# Antibody edits at the helical face of a WXG100 protein

A methionine on a short loop between helices marks this binding site, a hydrophobic side chain beside a run of acidic ones. It belongs to a WXG100 family type VII secretion target from Promicromonosporaceae, and the binder is an antibody Fv.

Target sequence, possibly one domain of the protein: MTGDMLGLDIEAVREMANVLRQQAEEVRSTVQDITAQLGETEWMGPDADQFEEEWTNTHASKLNEIAAALENFAGTAEANAAEQEGTSSSL

Starting Fv: VH: EVQLVQSGAEVKKPGSSVKVSCKASGGSIVSHAVSWVRQAPGQGLEWMGGIVAALGVLNYAQKFQGRVTITADESTSTAYMELSSLRSEDTAVYYCARYVVTGGEGRESWGQGTLVTVSS VL: NFMLTQPHSVSESPGKTVTISCTRSSGSIQDRYIYWYQQRPGSAPTTVIYRDDKRPSGVPDRFSGSIDSSSNSASLTISGLKTEDEADYYCQSRTKKLLGRVFGGGTKLTVL

Predicted structure:
Amino acid sequence: MTGDMLGLDIEAVREMANVLRQQAEEVRSTVQDITAQLGETEWMGPDADQFEEEWTNTHASKLNEIAAALENFAGTAEANAAEQEGTSSSL
Amino acid sequence: EVQLVQSGAEVKKPGSSVKVSCKASGGSIVSHAVSWVRQAPGQGLEWMGGIVAALGVLNYAQKFQGRVTITADESTSTAYMELSSLRSEDTAVYYCARYVVTGGEGRESWGQGTLVTVSS
Amino acid sequence: NFMLTQPHSVSESPGKTVTISCTRSSGSIQDRYIYWYQQRPGSAPTTVIYRDDKRPSGVPDRFSGSIDSSSNSASLTISGLKTEDEADYYCQSRTKKLLGRVFGGGTKLTVL
Repeated sequence: MTGDMLGLDIEAVREMANVLRQQAEEVRSTVQDITAQLGETEWMGPDADQFEEEWTNTHASKLNEIAAALENFAGTAEANAAEQEGTSSSL
Repeated sequence: EVQLVQSGAEVKKPGSSVKVSCKASGGSIVSHAVSWVRQAPGQGLEWMGGIVAALGVLNYAQKFQGRVTITADESTSTAYMELSSLRSEDTAVYYCARYVVTGGEGRESWGQGTLVTVSS
Repeated sequence: NFMLTQPHSVSESPGKTVTISCTRSSGSIQDRYIYWYQQRPGSAPTTVIYRDDKRPSGVPDRFSGSIDSSSNSASLTISGLKTEDEADYYCQSRTKKLLGRVFGGGTKLTVL
């Protein structure tokens, strides 16, 4: 209850941070799963070759950048919640 | 434009190891495919292995399995190829090459090559 | 595993057209894209054709690539030959192994 109206709901902000971290992990897991499947699959032809090139050289790295952005935002949210909790305790 | 600068020429004894470096400027070394390719004097191009470090993808040509180690270091933007148990037939120019697809166009940058001479 | 076979050498006069072949030993030439590389003496290779028939920016349109499924081969064609085209040329295809590459034996082009 402390701090509900101070622009933060500390518990809700921490839950958001946890959700962001979990989603980042799922994105990274998806990248790993698709990459592993490409290595295991004998999918041949120009379309398969183009997808493999674009996946390994572009798409996978873009998804990992998104995962990193989610992790960074989660870290920011947790830092804000921890600061607010410390301020409320000292009042 | 990405530029790849490799370490200098080396002279090695049979049975030793060599580690060749490949430093990228103007782009990532870990987010794209990096190949190591060698060329013996008067001979053709021979693929040794490749890495996409950010994806944990690493494969070697069967001929070099057990003797070659390919790594990459994001903090220094440098890829490495180490070849152990050197023989005289390993005398070659060793190239790194980085492949990128940008806007649907495949582009490949090659390092300048590193001459490794194996002699007694 | 497969091999890519190229002629050892070809020669032709300036202004003429040359074709360099690249024949795949097993499996279909259509299974993987073919790439072509030019290598001048003392230099690293550079790409002149990617994905069978596409030119990187800066490569003249007198360079073209093609696939012939009936002969299980790829071809690099250079029209309007210039003396600066004198180089070694390699075809390359990817293997089943992720990141795996196979190069042809190389062709020395002489422009006489």

All structures and binding effects described here are computed, and none is measured. Binder residues carry H: for the heavy chain or L: for the light chain, while target residues have no prefix. Numbering runs sequentially along each chain and follows no antibody scheme. Each variant is made from the running best, initially the starting Fv, and its edits carry forward only if it takes that place.

1. L:Tyr35→Asn + L:Leu99→Phe changes a CDR-L1 tyrosine that hydrogen-bonds to Glu53 and a CDR-L3 leucine that grazes Glu52. Predicted binding is about the same. The asparagine makes no steady contact, while the phenylalanine rests against Thr56, so a loss and a gain may cancel.

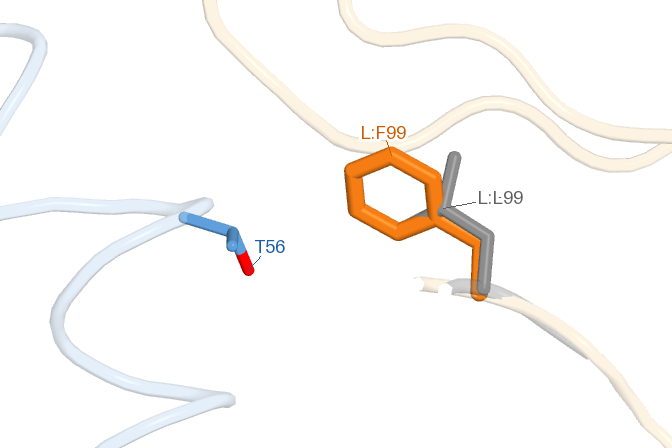
L:Leu99→Phe beside Thr56, with the old side chain gray, the new one orange and the target residue blue. Here and below, any dashes link polar atoms that lie close in one sampled model; the text goes by what most predictions agree on, which may be fewer bonds.

2. L:Arg94→Tyr replaces a CDR-L3 arginine that forms salt bridges with Asp49 and Glu52, hydrogen-bonds to the Asp49 backbone and lies against Glu53. The edit is predicted to weaken binding. The variant cannot be placed reliably, but a neutral ring probably serves this acidic cluster less well than a flexible cation.

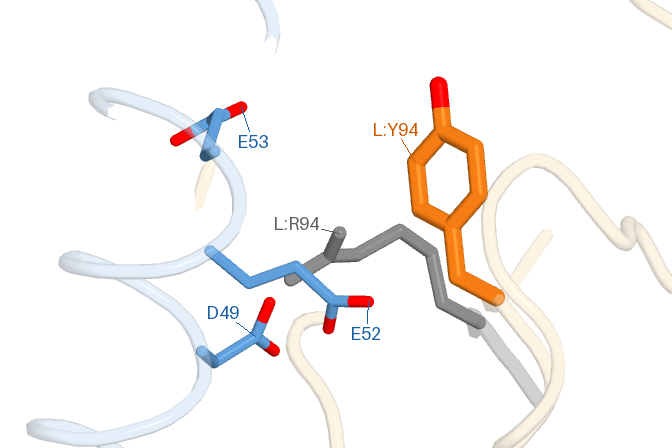
L:Arg94→Tyr with Asp49, Glu52 and Glu53.

3. H:Ser31→Asn + L:Lys96→Ser alters a CDR-H1 serine that skims Thr56, Asn57 and Ser61, and a CDR-L3 lysine that pairs with Glu42 and touches Met44. The prediction hardly moves. The asparagine settles against Ser61 and the new serine has no lasting contact, suggesting that the lysine's salt bridge is dispensable or its loss is offset.

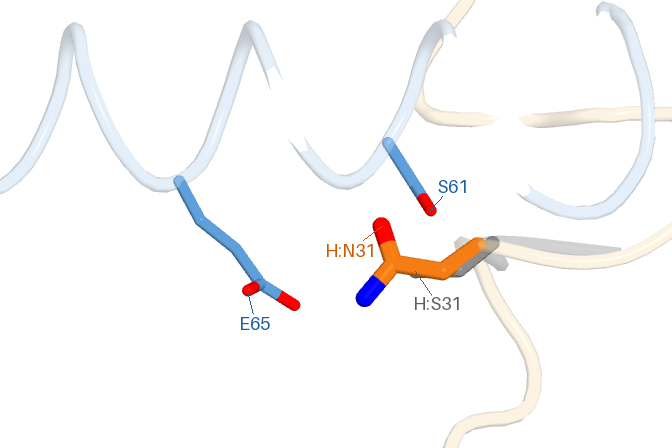
H:Ser31→Asn with Ser61 and Glu65.

4. H:Val100→Trp + L:Leu99→Thr changes residues in CDR-H3 and CDR-L3 that only brush Asn57 and Glu52, respectively. Binding is predicted to stay level. The tryptophan still scarcely reaches Asn57, although neighboring H:Tyr99 now packs there, and the threonine holds no steady contact. The extra bulk seems to find little to fill.

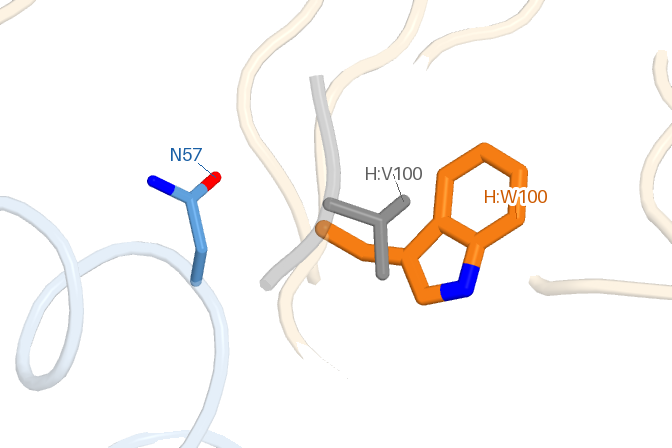
H:Val100→Trp near Asn57.

5. L:Gln30→Thr shortens a CDR-L1 residue at the fringe of Gly45 and Pro46. Computed binding is essentially unchanged. Threonine touches them just as faintly, so this position probably contributes little.

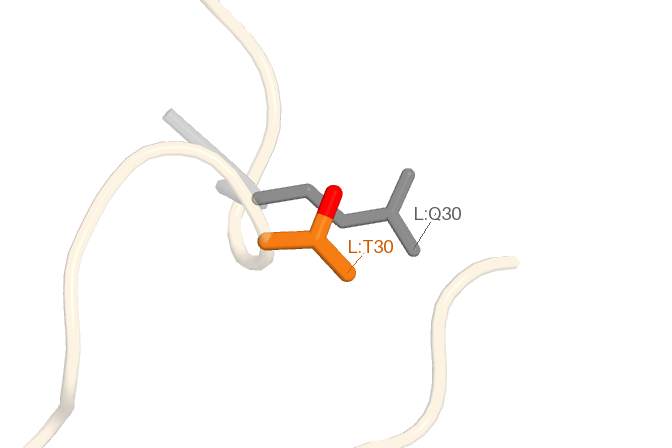
L:Gln30→Thr, with no target residue close enough to draw.

6. H:Val52→Tyr + L:Asp31→Thr edits a CDR-H2 valine that grazes Thr56 and a CDR-L1 aspartate that rests on Met44 and hydrogen-bonds to Gly45, backbone to backbone. Together they are predicted to weaken binding. No dependable pose emerges. The tyrosine may crowd the interface, or the branched threonine may disturb the backbone pairing, but the effects cannot be separated.

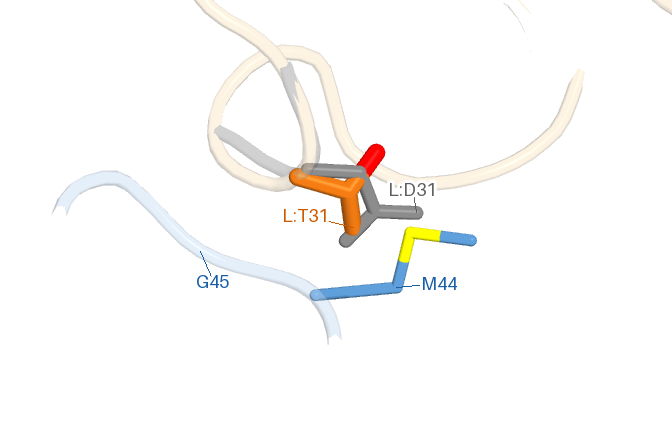
L:Asp31→Thr with Met44 and Gly45, the variant laid onto the earlier design's pose.

7. L:Arg51→Tyr + L:Arg94→Tyr replaces the CDR-L2 arginine paired with Glu53 and Glu54 and the CDR-L3 arginine paired with Asp49 and Glu52. Weaker binding is predicted, and the new contacts are uncertain. Lost charge pairing is a likely cause, but the L:Arg94 edit is unfavorable alone, so the role of L:Arg51 remains open.

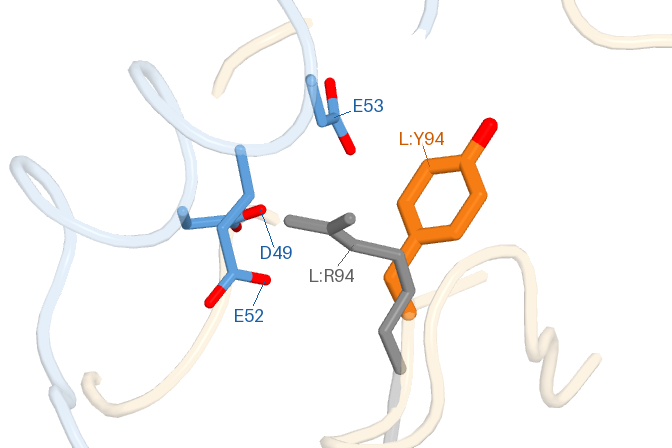
L:Arg94→Tyr beside Asp49, Glu52 and Glu53.

8. L:Arg32→His changes a CDR-L1 arginine that lies on Met44 and forms salt bridges with Asp49 and Glu52. This is predicted to strengthen binding, and the variant becomes the running best. Histidine packs against Asp49 and hydrogen-bonds to it. The L:Leu99 backbone gains a hydrogen bond to Glu52, while L:Arg94 loses its salt bridge to Asp49. A compact polar ring may fit better than another arginine competing for the same carboxylates.

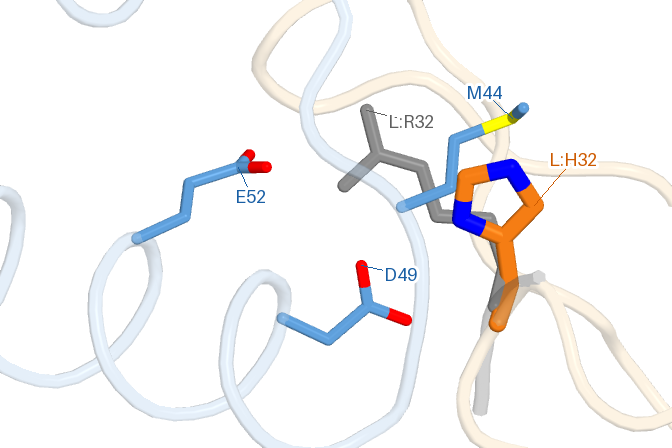
L:Arg32→His with Met44, Asp49 and Glu52.

9. L:Lys97→Arg swaps a CDR-L3 residue that scarcely reaches Glu52. Predicted binding holds steady. Arginine keeps both the charge and the marginal contact, which probably explains the tie.

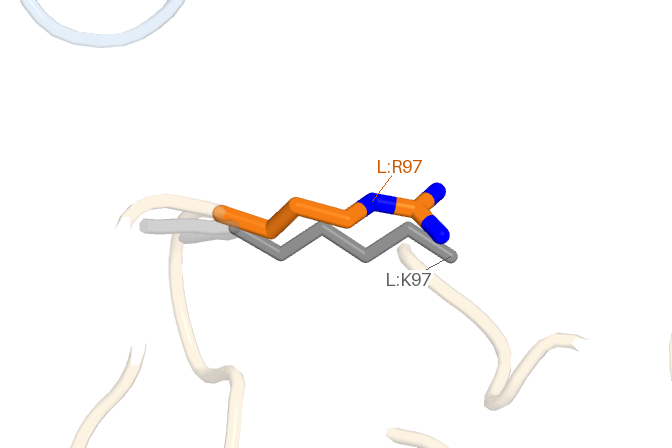
L:Lys97→Arg, with no target residue near enough to show.

10. L:Asp31→His + L:Arg51→Asn changes the aspartate that meets Met44 and Gly45 and the arginine that bridges Glu53 and Glu54. The pair is predicted to weaken binding. With no trustworthy pose, lost salt bridges and a poorer fit at the target's loop are both plausible reasons.

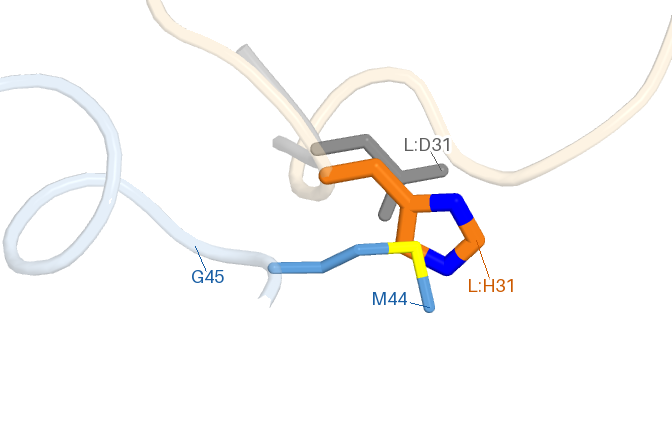
L:Asp31→His with Met44 and Gly45.

11. H:Val101→Leu + L:Asp31→Asn alters that same aspartate and a CDR-H3 valine that touches Glu53 and Asn57 and hydrogen-bonds through its backbone to Thr58. The computed result is a tie. Leucine lies against Glu53 and Glu54 without the Thr58 bond, while asparagine preserves the Met44 and Gly45 contacts. Shape may therefore matter more than charge at L:Asp31.

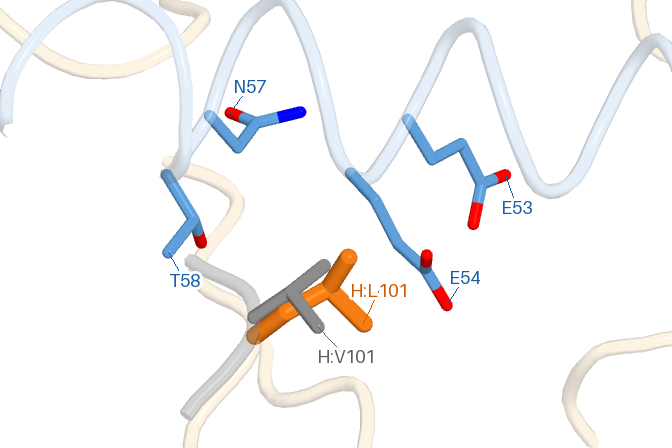
H:Val101→Leu with Glu53, Glu54, Asn57 and Thr58.

12. H:Ser31→Leu + L:Asp31→Met puts hydrophobic side chains in place of the serine near Thr56, Asn57 and Ser61 and the aspartate at Met44 and Gly45. Binding is predicted to weaken, and the complex has no reliable arrangement. The target's loop may prefer a partner shaped like aspartate or asparagine, though the leucine could equally be responsible.

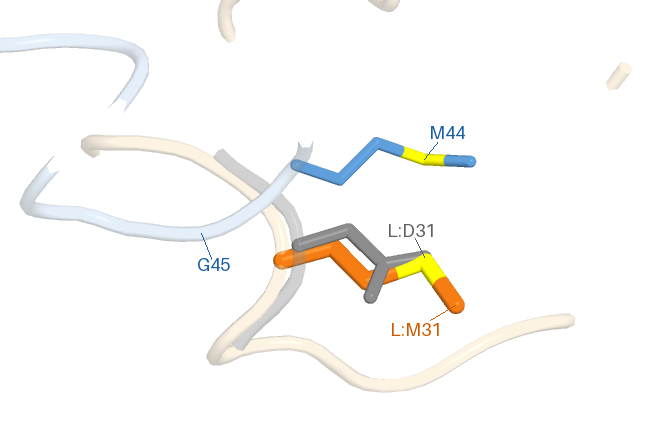
L:Asp31→Met with Met44 and Gly45.

13. H:Leu55→Phe edits a CDR-H2 leucine seated against Thr56 and Ala60. It is predicted to weaken binding. The new contacts cannot be assigned with confidence, but both residues are hydrophobic, so the ring's size or flatness is the likely difficulty.

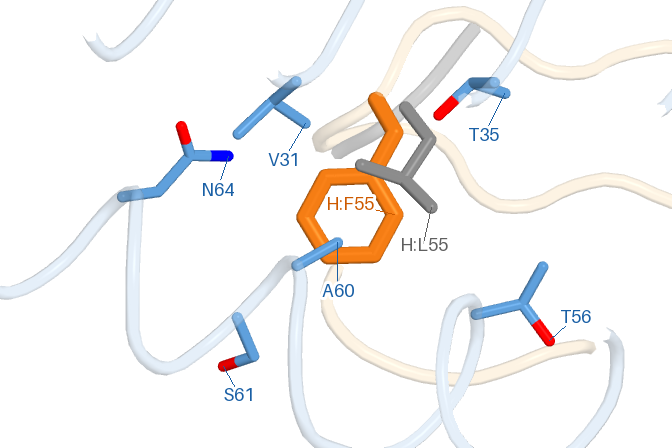
H:Leu55→Phe among Val31, Thr35, Thr56, Ala60, Ser61 and Asn64.

14. L:Leu99→Gly removes the side chain of a residue whose backbone hydrogen-bonds to Glu52. No clear change in binding is predicted. Glycine keeps that bond, and the level results with phenylalanine and threonine also suggest that this side chain matters little.

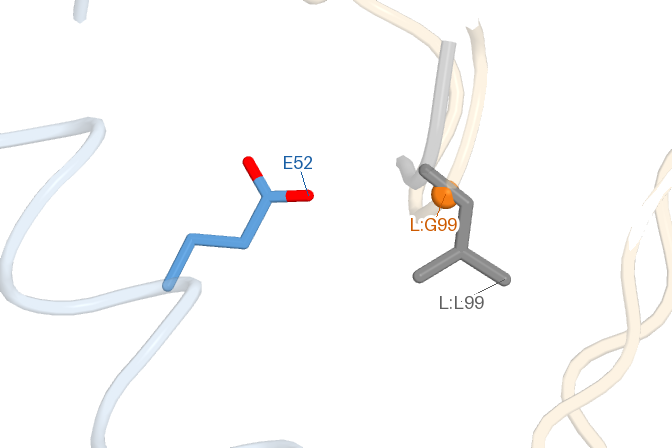
L:Leu99→Gly beside Glu52.

15. L:Tyr33→Leu replaces a CDR-L1 tyrosine that covers Pro46, Asp49 and Gln50, hydrogen-bonding to Gln50 and the Pro46 backbone and, through its own backbone, to Asp49. Stronger binding is predicted, making this the running best. Leucine gives up the side-chain hydrogen bonds but retains the packing and the Asp49 bond. L:Arg51 now touches Gln50, and H:His32 touches Asn57. The smaller side chain may let the surfaces settle closer.

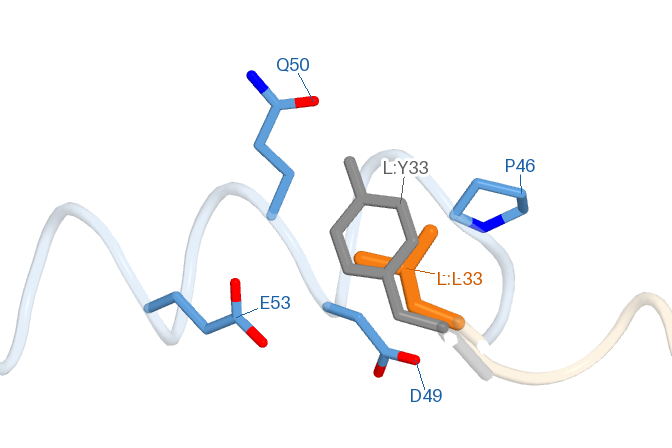
L:Tyr33→Leu with Pro46, Asp49, Gln50 and Glu53.

16. H:Tyr99→Pro + L:Arg94→Lys changes a CDR-H3 tyrosine that hydrogen-bonds to Glu53 and the arginine that now rests on Asp49 and pairs with Glu52 and Glu53. The combination is predicted to strengthen binding and becomes the running best. Proline sits against Asn57, and lysine keeps the Asp49 contact and the Glu52 salt bridge. L:Leu99 reaches Thr56, but H:His32 loses its packing, and the backbone bonds from H:Ala33 to Asn57 and H:Val101 to Thr58 disappear. Retained charge may be why lysine is tolerated where tyrosine is not. The contacts do not explain the gain, however, and neither edit can be credited alone.

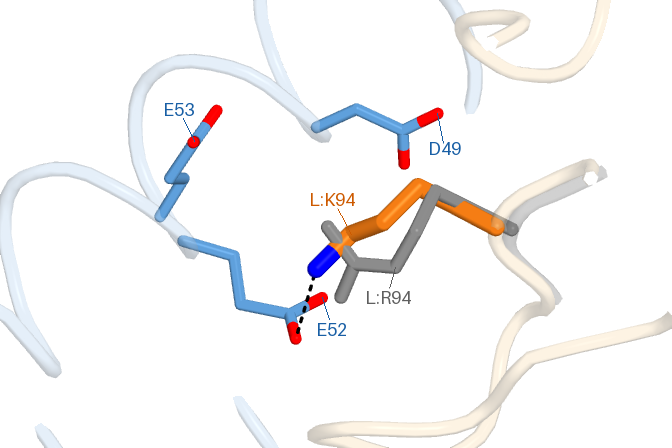
L:Arg94→Lys with Asp49, Glu52 and Glu53.

17. H:Ala54→Glu + L:Leu98→Tyr edits a CDR-H2 alanine that brushes Gln32 and Asn64 and a CDR-L3 leucine lying on Leu38, Gly39 and Glu52. These edits are predicted to strengthen binding, and both enter the running best. The glutamate meets Asn64, while the tyrosine spans Leu38, Glu52 and Thr56 and hydrogen-bonds to Thr56. H:Val52 and H:Leu55 gain packing against Thr56 and Thr35, respectively, as L:Leu99 loses its contacts. Broader coverage of the helices probably helps, though each edit's share is unknown.

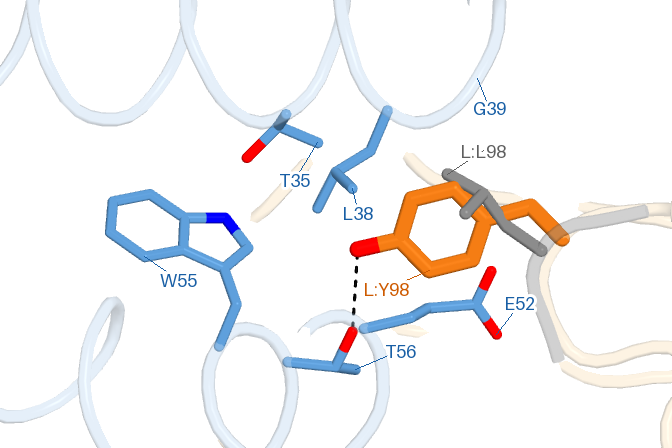
L:Leu98→Tyr among Thr35, Leu38, Gly39, Glu52, Trp55 and Thr56.

Variant 17 is the overall best, carrying H:Ala54→Glu + H:Tyr99→Pro + L:Arg32→His + L:Tyr33→Leu + L:Arg94→Lys + L:Leu98→Tyr. It is predicted to bind far better than the starting Fv, with moderate confidence in the modelled interface.

Final Fv: VH: EVQLVQSGAEVKKPGSSVKVSCKASGGSIVSHAVSWVRQAPGQGLEWMGGIVAELGVLNYAQKFQGRVTITADESTSTAYMELSSLRSEDTAVYYCARPVVTGGEGRESWGQGTLVTVSS VL: NFMLTQPHSVSESPGKTVTISCTRSSGSIQDHLIYWYQQRPGSAPTTVIYRDDKRPSGVPDRFSGSIDSSSNSASLTISGLKTEDEADYYCQSKTKKYLGRVFGGGTKLTVL

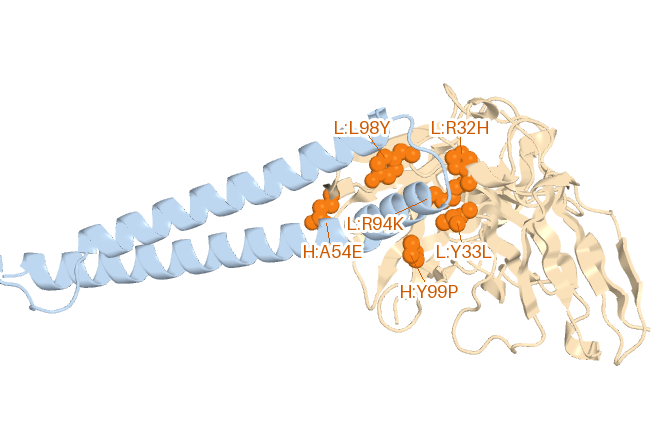
The final complex, with the target pale blue, the binder pale orange and side chains that differ from the start as orange spheres.

Against this target, the predictions favor well-placed positive charge facing the acidic helix: L:Lys94 at Glu52 and, less certainly, L:Arg51 at Glu53 and Glu54. Around Asp49 they favor compact partners, the polar L:His32 and the aliphatic L:Leu33. At Met44 and Gly45, L:Asp31 or an asparagine supplies packing and a backbone hydrogen bond.

Farther along, the favored design surrounds Thr56 with the aliphatic H:Val52 and H:Leu55 and the hydrogen-bonding ring of L:Tyr98. H:His32, H:Pro99 and the H:Ala33 backbone, bonded again in the final model, meet Asn57, while H:Glu54 reaches Asn64.

The predictions argue against aromatic replacements for L:Lys94 or H:Leu55. They also suggest caution with threonine, histidine or methionine in place of L:Asp31, although each appears only alongside another edit. Acidic side chains facing the acidic patch deserve care too: H:Glu105 lies close to the target's Glu54, a possible repulsion that no variant tests.